User: The target is a DUF192 domain-containing protein from the Microgenomates group, and the binder is a 92-residue minibinder.

Target sequence: MKLRWFRIATFYAILLALSFFWMNRSQKKFTEFSITTQTQRIALRVERAQTSREIERGLSNRDTIGSDGMLFILPQEMKPAFWMKDMRFPLDFIWIRNTIIVDLTRNVPIPPPLATHTPNSSVTHVLEVPAGFIDQHKIHLGDSVEWK

Starting binder: EPKLEVSATNVEAENLETGELETFKVIRILWPDGGISYSATDPDGTPAAAELIDDDTVEIELQSGEKFKVKLSEIDPDAPADPDEPVQLDGQ

Backbone model:
Amino acid sequence: MKLRWFRIATFYAILLALSFFWMNRSQKKFTEFSITTQTQRIALRVERAQTSREIERGLSNRDTIGSDGMLFILPQEMKPAFWMKDMRFPLDFIWIRNTIIVDLTRNVPIPPPLATHTPNSSVTHVLEVPAGFIDQHKIHLGDSVEWK
Amino acid sequence: EPKLEVSATNVEAENLETGELETFKVIRILWPDGGISYSATDPDGTPAAAELIDDDTVEIELQSGEKFKVKLSEIDPDAPADPDEPVQLDGQ
């Protein structure tokens, strides 16, 4: 094999490896998630957002939610500020500390106005679901969650 | 334990159309995965988008569509942030 062909083949092998790395890194990841309320257990399939890029992107610039919701996995327990920039449909926010729902934000509209939304206490996760979900399923503070 | 590293810098940013200066608070977040994100609050407390658009410029965009710029060098990654204030993660 000529030296030039070896360099060309090596270049394309590196590009293929980078492509597989980026494809796998950017692939949507889903989790089976459940909410236990006073009267029922609600099973959901939700997309995960955990990296800085995934959390920043969230559900923005999508025409549909595409699943039952999105679970944000925060890097630490904190009080985050979330917003609806570039969203195309309204949401409910479910604020979670460990496995317990500690706050609820209903019917968050698409902008304008652009506002931030923050839980009343620190959380480890945020679950975003279609607007109206909280009332439809009678979700209350203290309800428990789990996922796999 | 990996944690966010958060800084808050008050800057004067320049309106891209008029050249007029306005004060913003720019939040810089260093993520445990090495990602860096920016956000801003205008003088009224209203959230604004912020983004590094090239090697040395952070662009701030208001809901109105007005755009401002500030040099990256004016954003101090070590400037203290209020630990009791919520951190804007831009989640949606």
């Amino acid at each position: 094999m000529k030296l030039r062909w070896f360099r060309i083949a090596t270049f394309y092998a590196i590009l293929l490896a980078l492509s597989f790395f980026w494809m796998n890194r950017s692939q949507k990841k889903f989790t089976e998630f459940s909410i236990t309320t006073q009267t029922q257990r609600i099973a959901l399939r939700v997309e995960r957002a955990q990296t800085s890029r995934e959390i920043e992107r969230g559900l923005s610039n999508r025409d549909t939610i595409g699943s039952d919701g999105m679970l944000f996995i925060l890097p630490q327990e904190m009080k985050p500020a979330f917003w609806m920039k570039d969203m195309r449909f309204p949401l409910d926010f479910i604020w979670i500390r460990n496995t317990i729902i500690v706050d609820l934000t209903r019917n968050v509209p698409i902008p304008p106005p652009l506002a931030t939304h923050t839980p009343n206490s620190s959380v480890t996760h945020v679950l975003e679901v279609p607007a109206g979900f909280i009332d439809q399923h009678k979700i209350h503070l203290g309800d428990s969650v789990e996922w796999k | 334990e990996p944690k966010l590293e958060v800084s808050a810098t008050n800057v004067e940013a320049e309106n891209l159309e008029t050249g007029e200066l306005e004060t913003f608070k720019v939040i810089r977040i260093l993520w445990p995965d090495g990602g860096i994100s920016y956000s801003a609050t205008d003088p009224d407390g209203t959230p604004a988008a912020a983004e590094l658009i090239d090697d040395d410029t952070v662009e701030i965009e208001l809901q109105s569509g007005e755009k401002f710029k500030v040099k990256l060098s004016e954003i101090d990654p070590d400037a203290p942030a209020d630990p009791d204030e919520p951190v804007q993660l831009d989640g949606q």

Where do they meet?

Model: The site is mostly target loops, including P75 to M87 and P112 to T118, plus a helix bearing S52, I55 and E56. The binder's tail, V87 to Q92, hydrogen-bonds along the target backbone at K79, A81 and W83. All structures and binding effects here are computed estimates, untested by experiment.

User: Binder Q92 touches target S60, W83 and M87 and hydrogen-bonds to the L59 and K85 backbones. Estimate whether Q92N improves, impairs or maintains binding.

Model: It likely impairs predicted binding. Asparagine keeps target W83, M87 and K85 but loses S60, and its backbone bond moves from L59 to I55. The shorter side chain may pull the tail out of place.

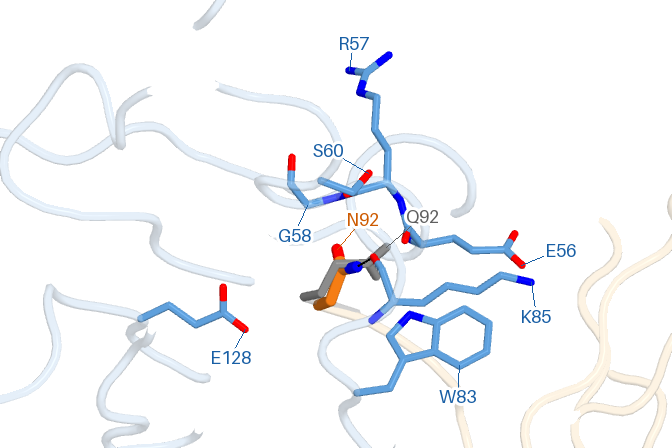
Q92N, with the old side chain gray, the new one orange, and target residues including S60, W83 and K85 blue. Only one of the repeated predictions is pictured each time, with dashes for its possible hydrogen bonds; the text counts only contacts that most of the models share.

User: Binder L4 touches target P75 and M78 and bonds through its backbone to Q76, while binder P47 meets target W83, A115 and T116. How would L4W+P47L change the interaction?

Model: It would weaken it greatly, by prediction. Tryptophan stays against the same patch without the hydrogen bond, and leucine only grazes the target. Either larger side chain could be fitting poorly.

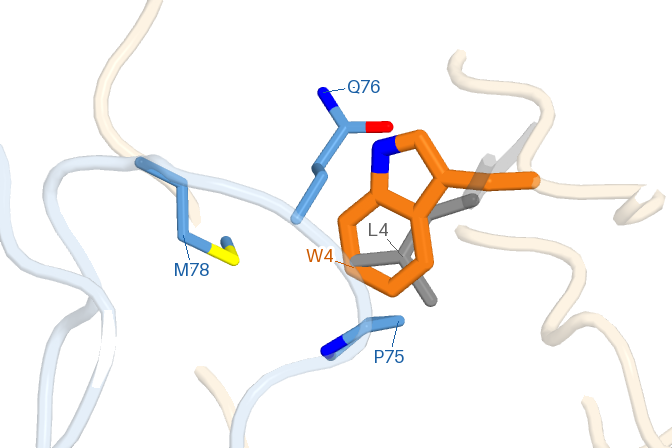
L4W beside target P75, Q76 and M78.

User: Binder Q63 lies along target P112 to L114, bonding to the L114 backbone. Binder D90 touches target W83, close to negatively charged E56. Predict the outcome of Q63M+D90M on complex formation.

Model: It is predicted to be about unaffected, so the starting sequence remains the working design. Binder M63 touches target P111 and L114 without the hydrogen bond, and M90 still holds target W83. Relief of charge repulsion may offset the lost bond.

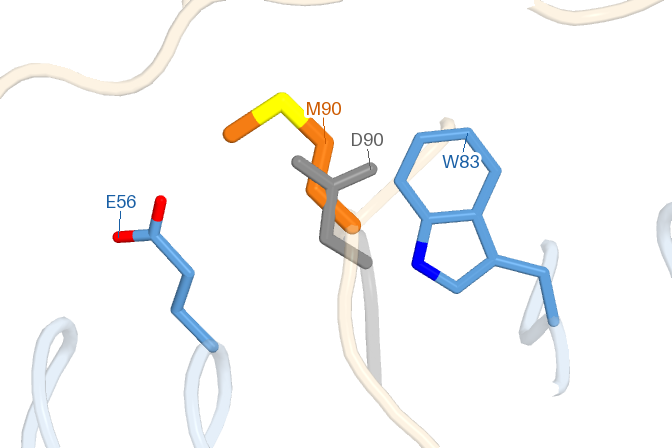
D90M beside target E56 and W83.

User: Does Q92W improve, impair or maintain binding? It replaces the glutamine resting against target S60, W83 and M87.

Model: A large impairment is expected. Tryptophan meets target E56, F72 and W83, and the bonds to L59 and K85 disappear. The bulky ring apparently cannot sit where the slender, polar glutamine does.

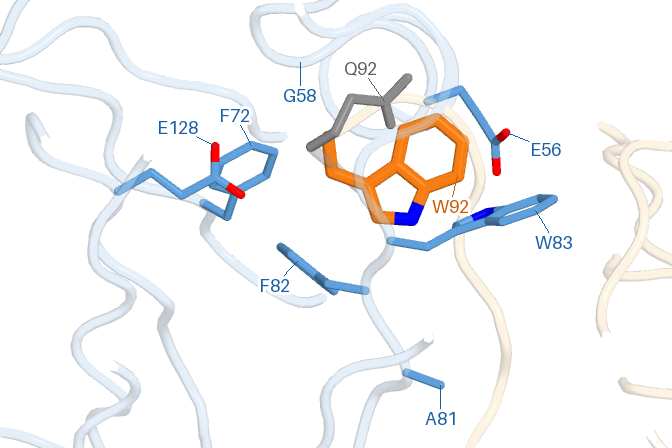
Q92W among target residues including E56, F72 and W83.

User: Binder Q88 contacts target A81, W83 and T116. How would Q88A change the interaction?

Model: The modelled interaction would be much weaker. Alanine merely brushes target A81, suggesting that this position needs enough length to reach across to W83 or T116.

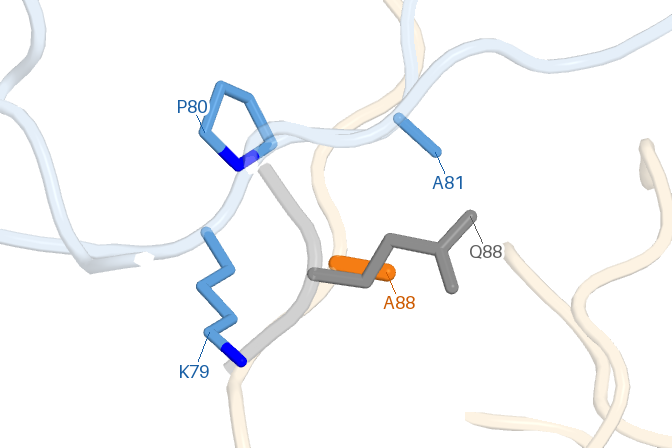
Q88A near target K79, P80 and A81, with the old binder laid onto the new pose.

User: Binder D33 hydrogen-bonds to target S52. Binder V87 touches target M78 and pairs with the K79 and A81 backbones. Predict the outcome of D33N+V87M on complex formation.

Model: It is predicted to be strongly disfavoured. This variant cannot be placed reliably on the target, so there are no contacts to explain the result or single out either edit.

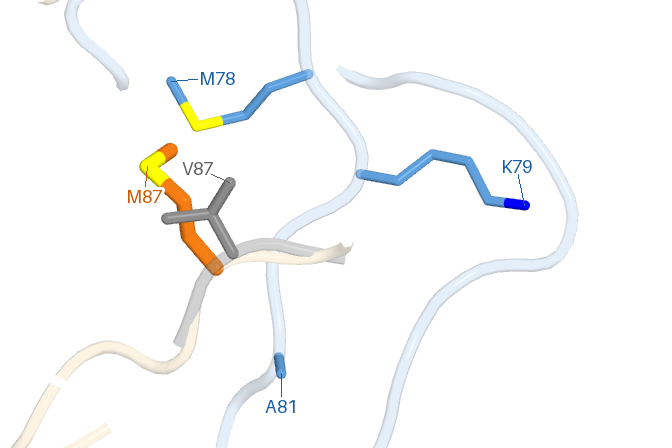
V87M with target M78, K79 and A81.

User: Binder V87 and L89 both touch target M78 and bond to A81, and the leucine also reaches P80 and F82. Estimate the effect of V87I+L89I on binding.

Model: Predicted binding is likely impaired. Binder I87 loses its backbone bonds, and I89 loses contact with target F82. Both remain hydrophobic, so side-chain shape probably matters for aligning the tail.

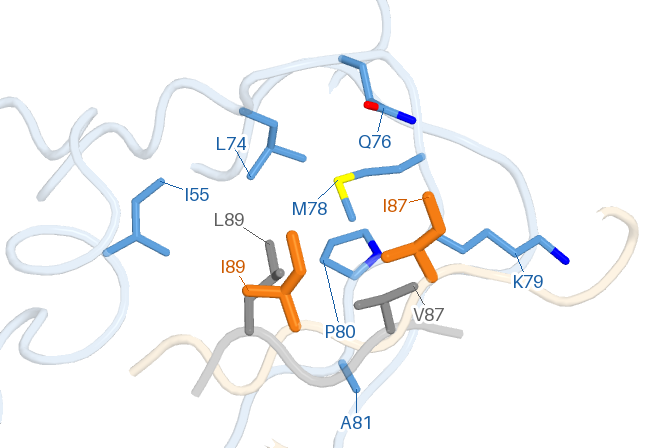
V87I+L89I beside target residues including M78, K79, P80 and A81.

User: Binder L4 sits against target P75 and M78, while G91 only pairs with the backbone of target W83. How would L4M+G91A change the interaction?

Model: It is expected to strengthen it, and this variant becomes the working design. Methionine preserves the leucine's contacts. Alanine keeps the backbone bond and adds target I55 and F82, while binder Q92 gains bonds to target R57 and W83. The new methyl plausibly fills a hydrophobic gap, though neither edit is tested alone.

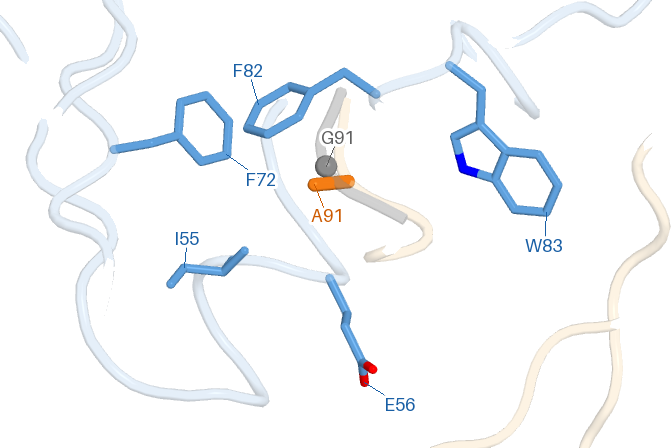
G91A among target I55, E56, F72, F82 and W83.

User: Binder A49 touches target K85, and L89 now rests on target M78 and P80. Predict how A49L+L89I affects complex formation.

Model: It is predicted to be disfavoured. Binder L49 adds target W83, I89 keeps its partners, and binder E61 forms a salt bridge with target K85. However, binder P47 and Q88 lose contacts along target L114 to T116, which may outweigh those gains.

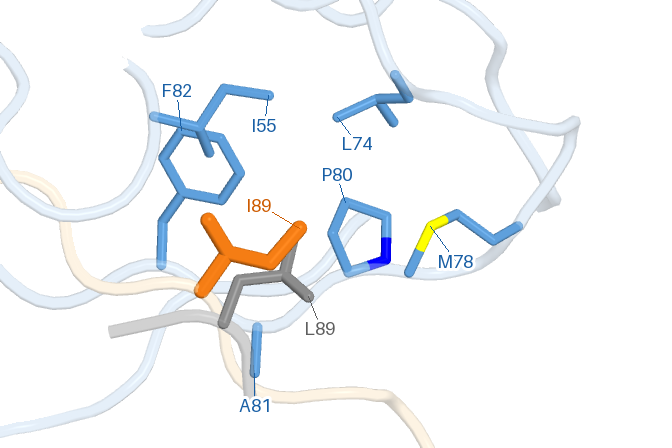
L89I near target residues including M78, P80 and A81.

User: Binder I27, in a strand, has no lasting target contact, and Q63 lines target P112 to L114. Does I27T+Q63E improve, impair or maintain binding?

Model: It likely improves computed binding, and both edits are carried forward. Glutamate keeps the same contacts, including the bond to target L114, and threonine makes no consistent contact either. The contacts do not explain the gain.

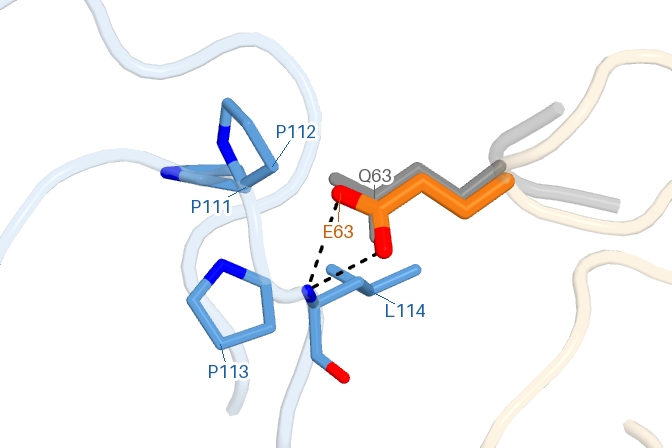
Q63E beside target P111, P112, P113 and L114.

User: Binder P32 touches target P75, and A91 nestles against target I55 and F82. How would P32D+A91M change the interaction?

Model: It would weaken the predicted interaction. Both residues keep those neighbours, but M91 loses its backbone bond to target W83, and binder Q92 loses bonds to target E56, R57 and S60. Methionine may be too large to let the tail settle, although losing the rigid proline could also contribute.

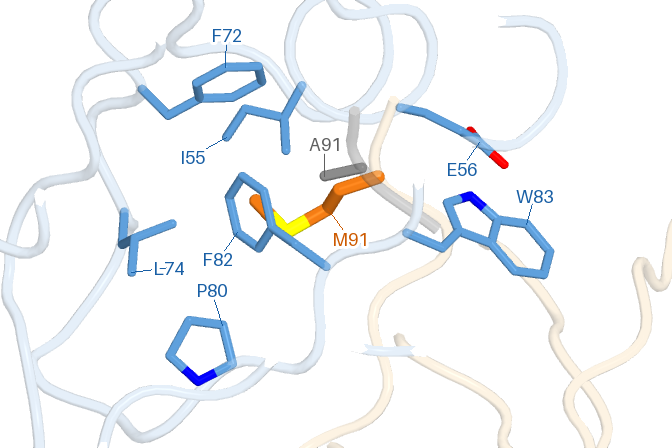
A91M among target residues including I55, F82 and W83.

User: Binder Q88 now touches target T116, while D90 contacts target W83 and bonds to it through its backbone. Predict the outcome of Q88T+D90I on complex formation.

Model: It is predicted to be heavily disfavoured. Threonine only skims target K79 and A81, while isoleucine touches A81 and W83 without the hydrogen bond. As with Q88A, a short residue at binder position 88 may lack reach, but D90I could share the blame.

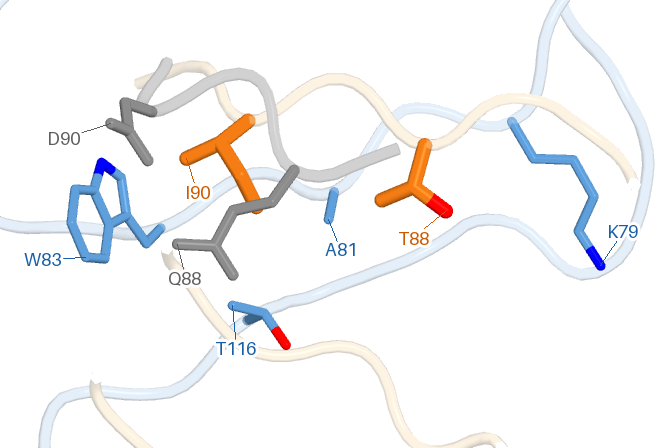
Q88T+D90I beside target K79, A81, W83 and T116.

User: Binder V87 and L89 flank target M78, each bonding to the A81 backbone. Estimate whether V87L+L89M improves, impairs or maintains binding.

Model: It is expected to impair binding severely. Binder M89 additionally reaches target L74, but L87 loses its bond to target A81, and binder Q92 its bond to target R57. Extra hydrophobic contact seems unable to compensate for disturbed backbone pairing.

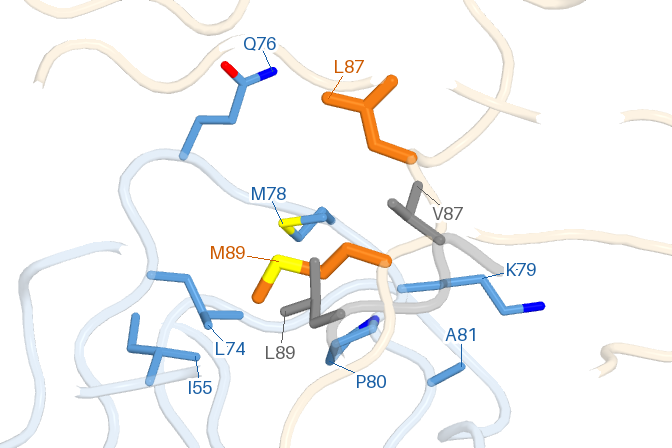
V87L+L89M near target residues including L74, M78, K79 and A81.

User: Binder D90 leans on target W83 and makes a backbone hydrogen bond to it. How would D90N change the interaction?

Model: It would strengthen the modelled interaction, so it joins the working design. Asparagine keeps both W83 interactions and now touches target E56, while binder Q88 regains target W83. A neutral amide probably suits the acidic E56 better than aspartate does. The other uncharged replacements here come with second edits that could mask such a benefit.

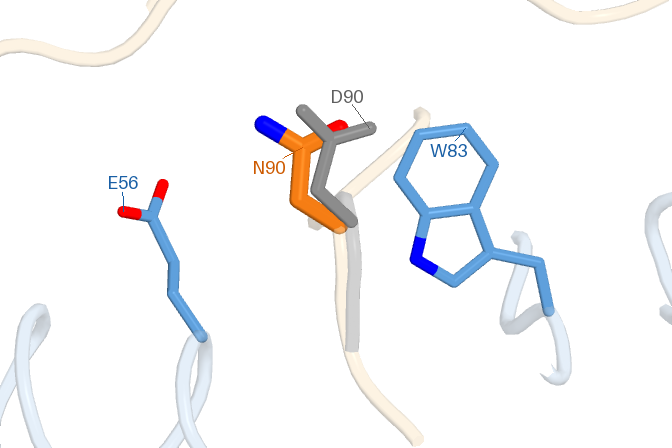
D90N beside target E56 and W83.

User: Binder E63 runs along target P112 to L114, and P86 touches target K79 and T118. Predict the outcome of E63D+P86K on complex formation.

Model: It is predicted to be disfavoured. Aspartate keeps target L114 and its hydrogen bond but loses P112 and P113, while lysine trades target K79 for A81. Shorter reach, a more flexible tail, or both could be responsible.

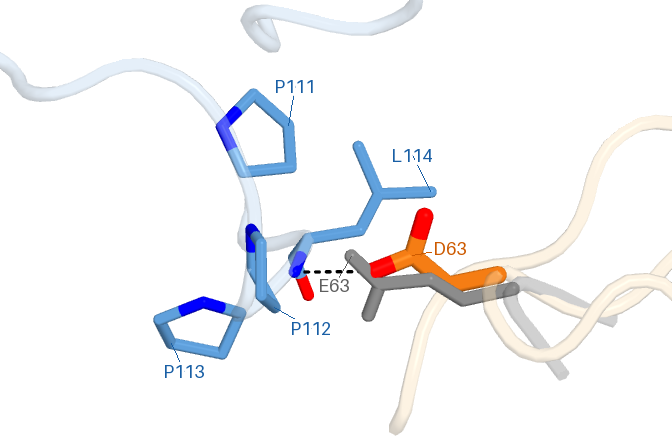
E63D beside target P111, P112, P113 and L114.

User: Binder D33 bonds to the side chain and backbone of target S52, and E63 to the backbone of target L114. Estimate the effect of D33Q+E63K on binding.

Model: A large impairment is predicted. Neither new residue stays in contact with the target. The carboxylates probably accept hydrogen bonds, which lysine's side chain cannot do and the longer glutamine may be poorly placed for. Their separate costs are unknown.

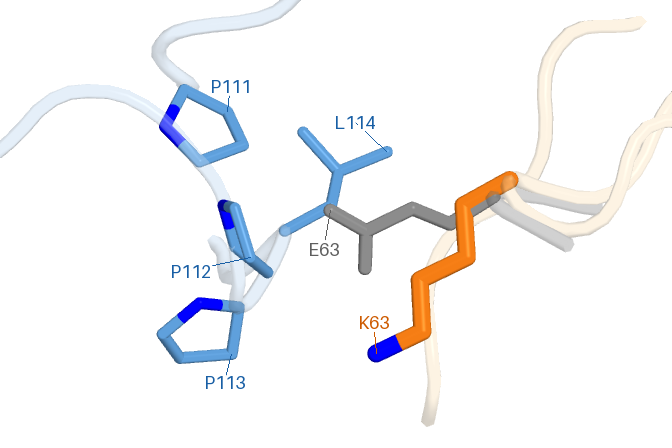
E63K with target P111, P112, P113 and L114.

User: Which design comes out best overall?

Model: It carries L4M+I27T+Q63E+D90N+G91A and is predicted to bind far better than the start, with a confidently modelled interface.

Final binder: EPKMEVSATNVEAENLETGELETFKVTRILWPDGGISYSATDPDGTPAAAELIDDDTVEIELESGEKFKVKLSEIDPDAPADPDEPVQLNAQ

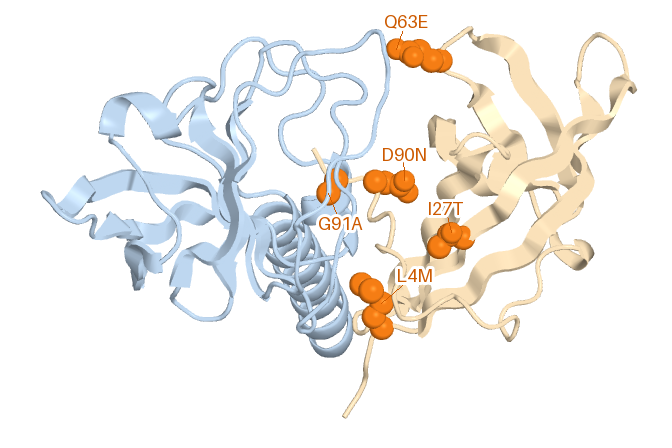
The whole final complex, with the target pale blue, the binder pale orange, and side chains that differ from the start as orange spheres.

User: What does this target want from a binder?

Model: The predictions favour a tail paired with the target backbone at K79, A81 and W83. On the binder, that means valine at 87 and leucine at 89 against target M78, a long glutamine at 88, and neutral asparagine at 90 beside target E56. A small alanine at 91 fits against target I55, F72 and F82, and glutamine at 92 bonds to target E56, R57, L59, S60 and W83.

Elsewhere on the binder, they favour aspartate at 33 for target S52, glutamate at 63 along target P112 to L114, methionine or leucine at 4, and retaining the prolines at 32, 47 and 86, although these preferences rest on paired edits.

They argue against shortening binder residue 88 or resizing 92 and, less certainly, against bulk at 91, positive charge at 63, and hydrophobic swaps at 87 and 89, however conservative those look.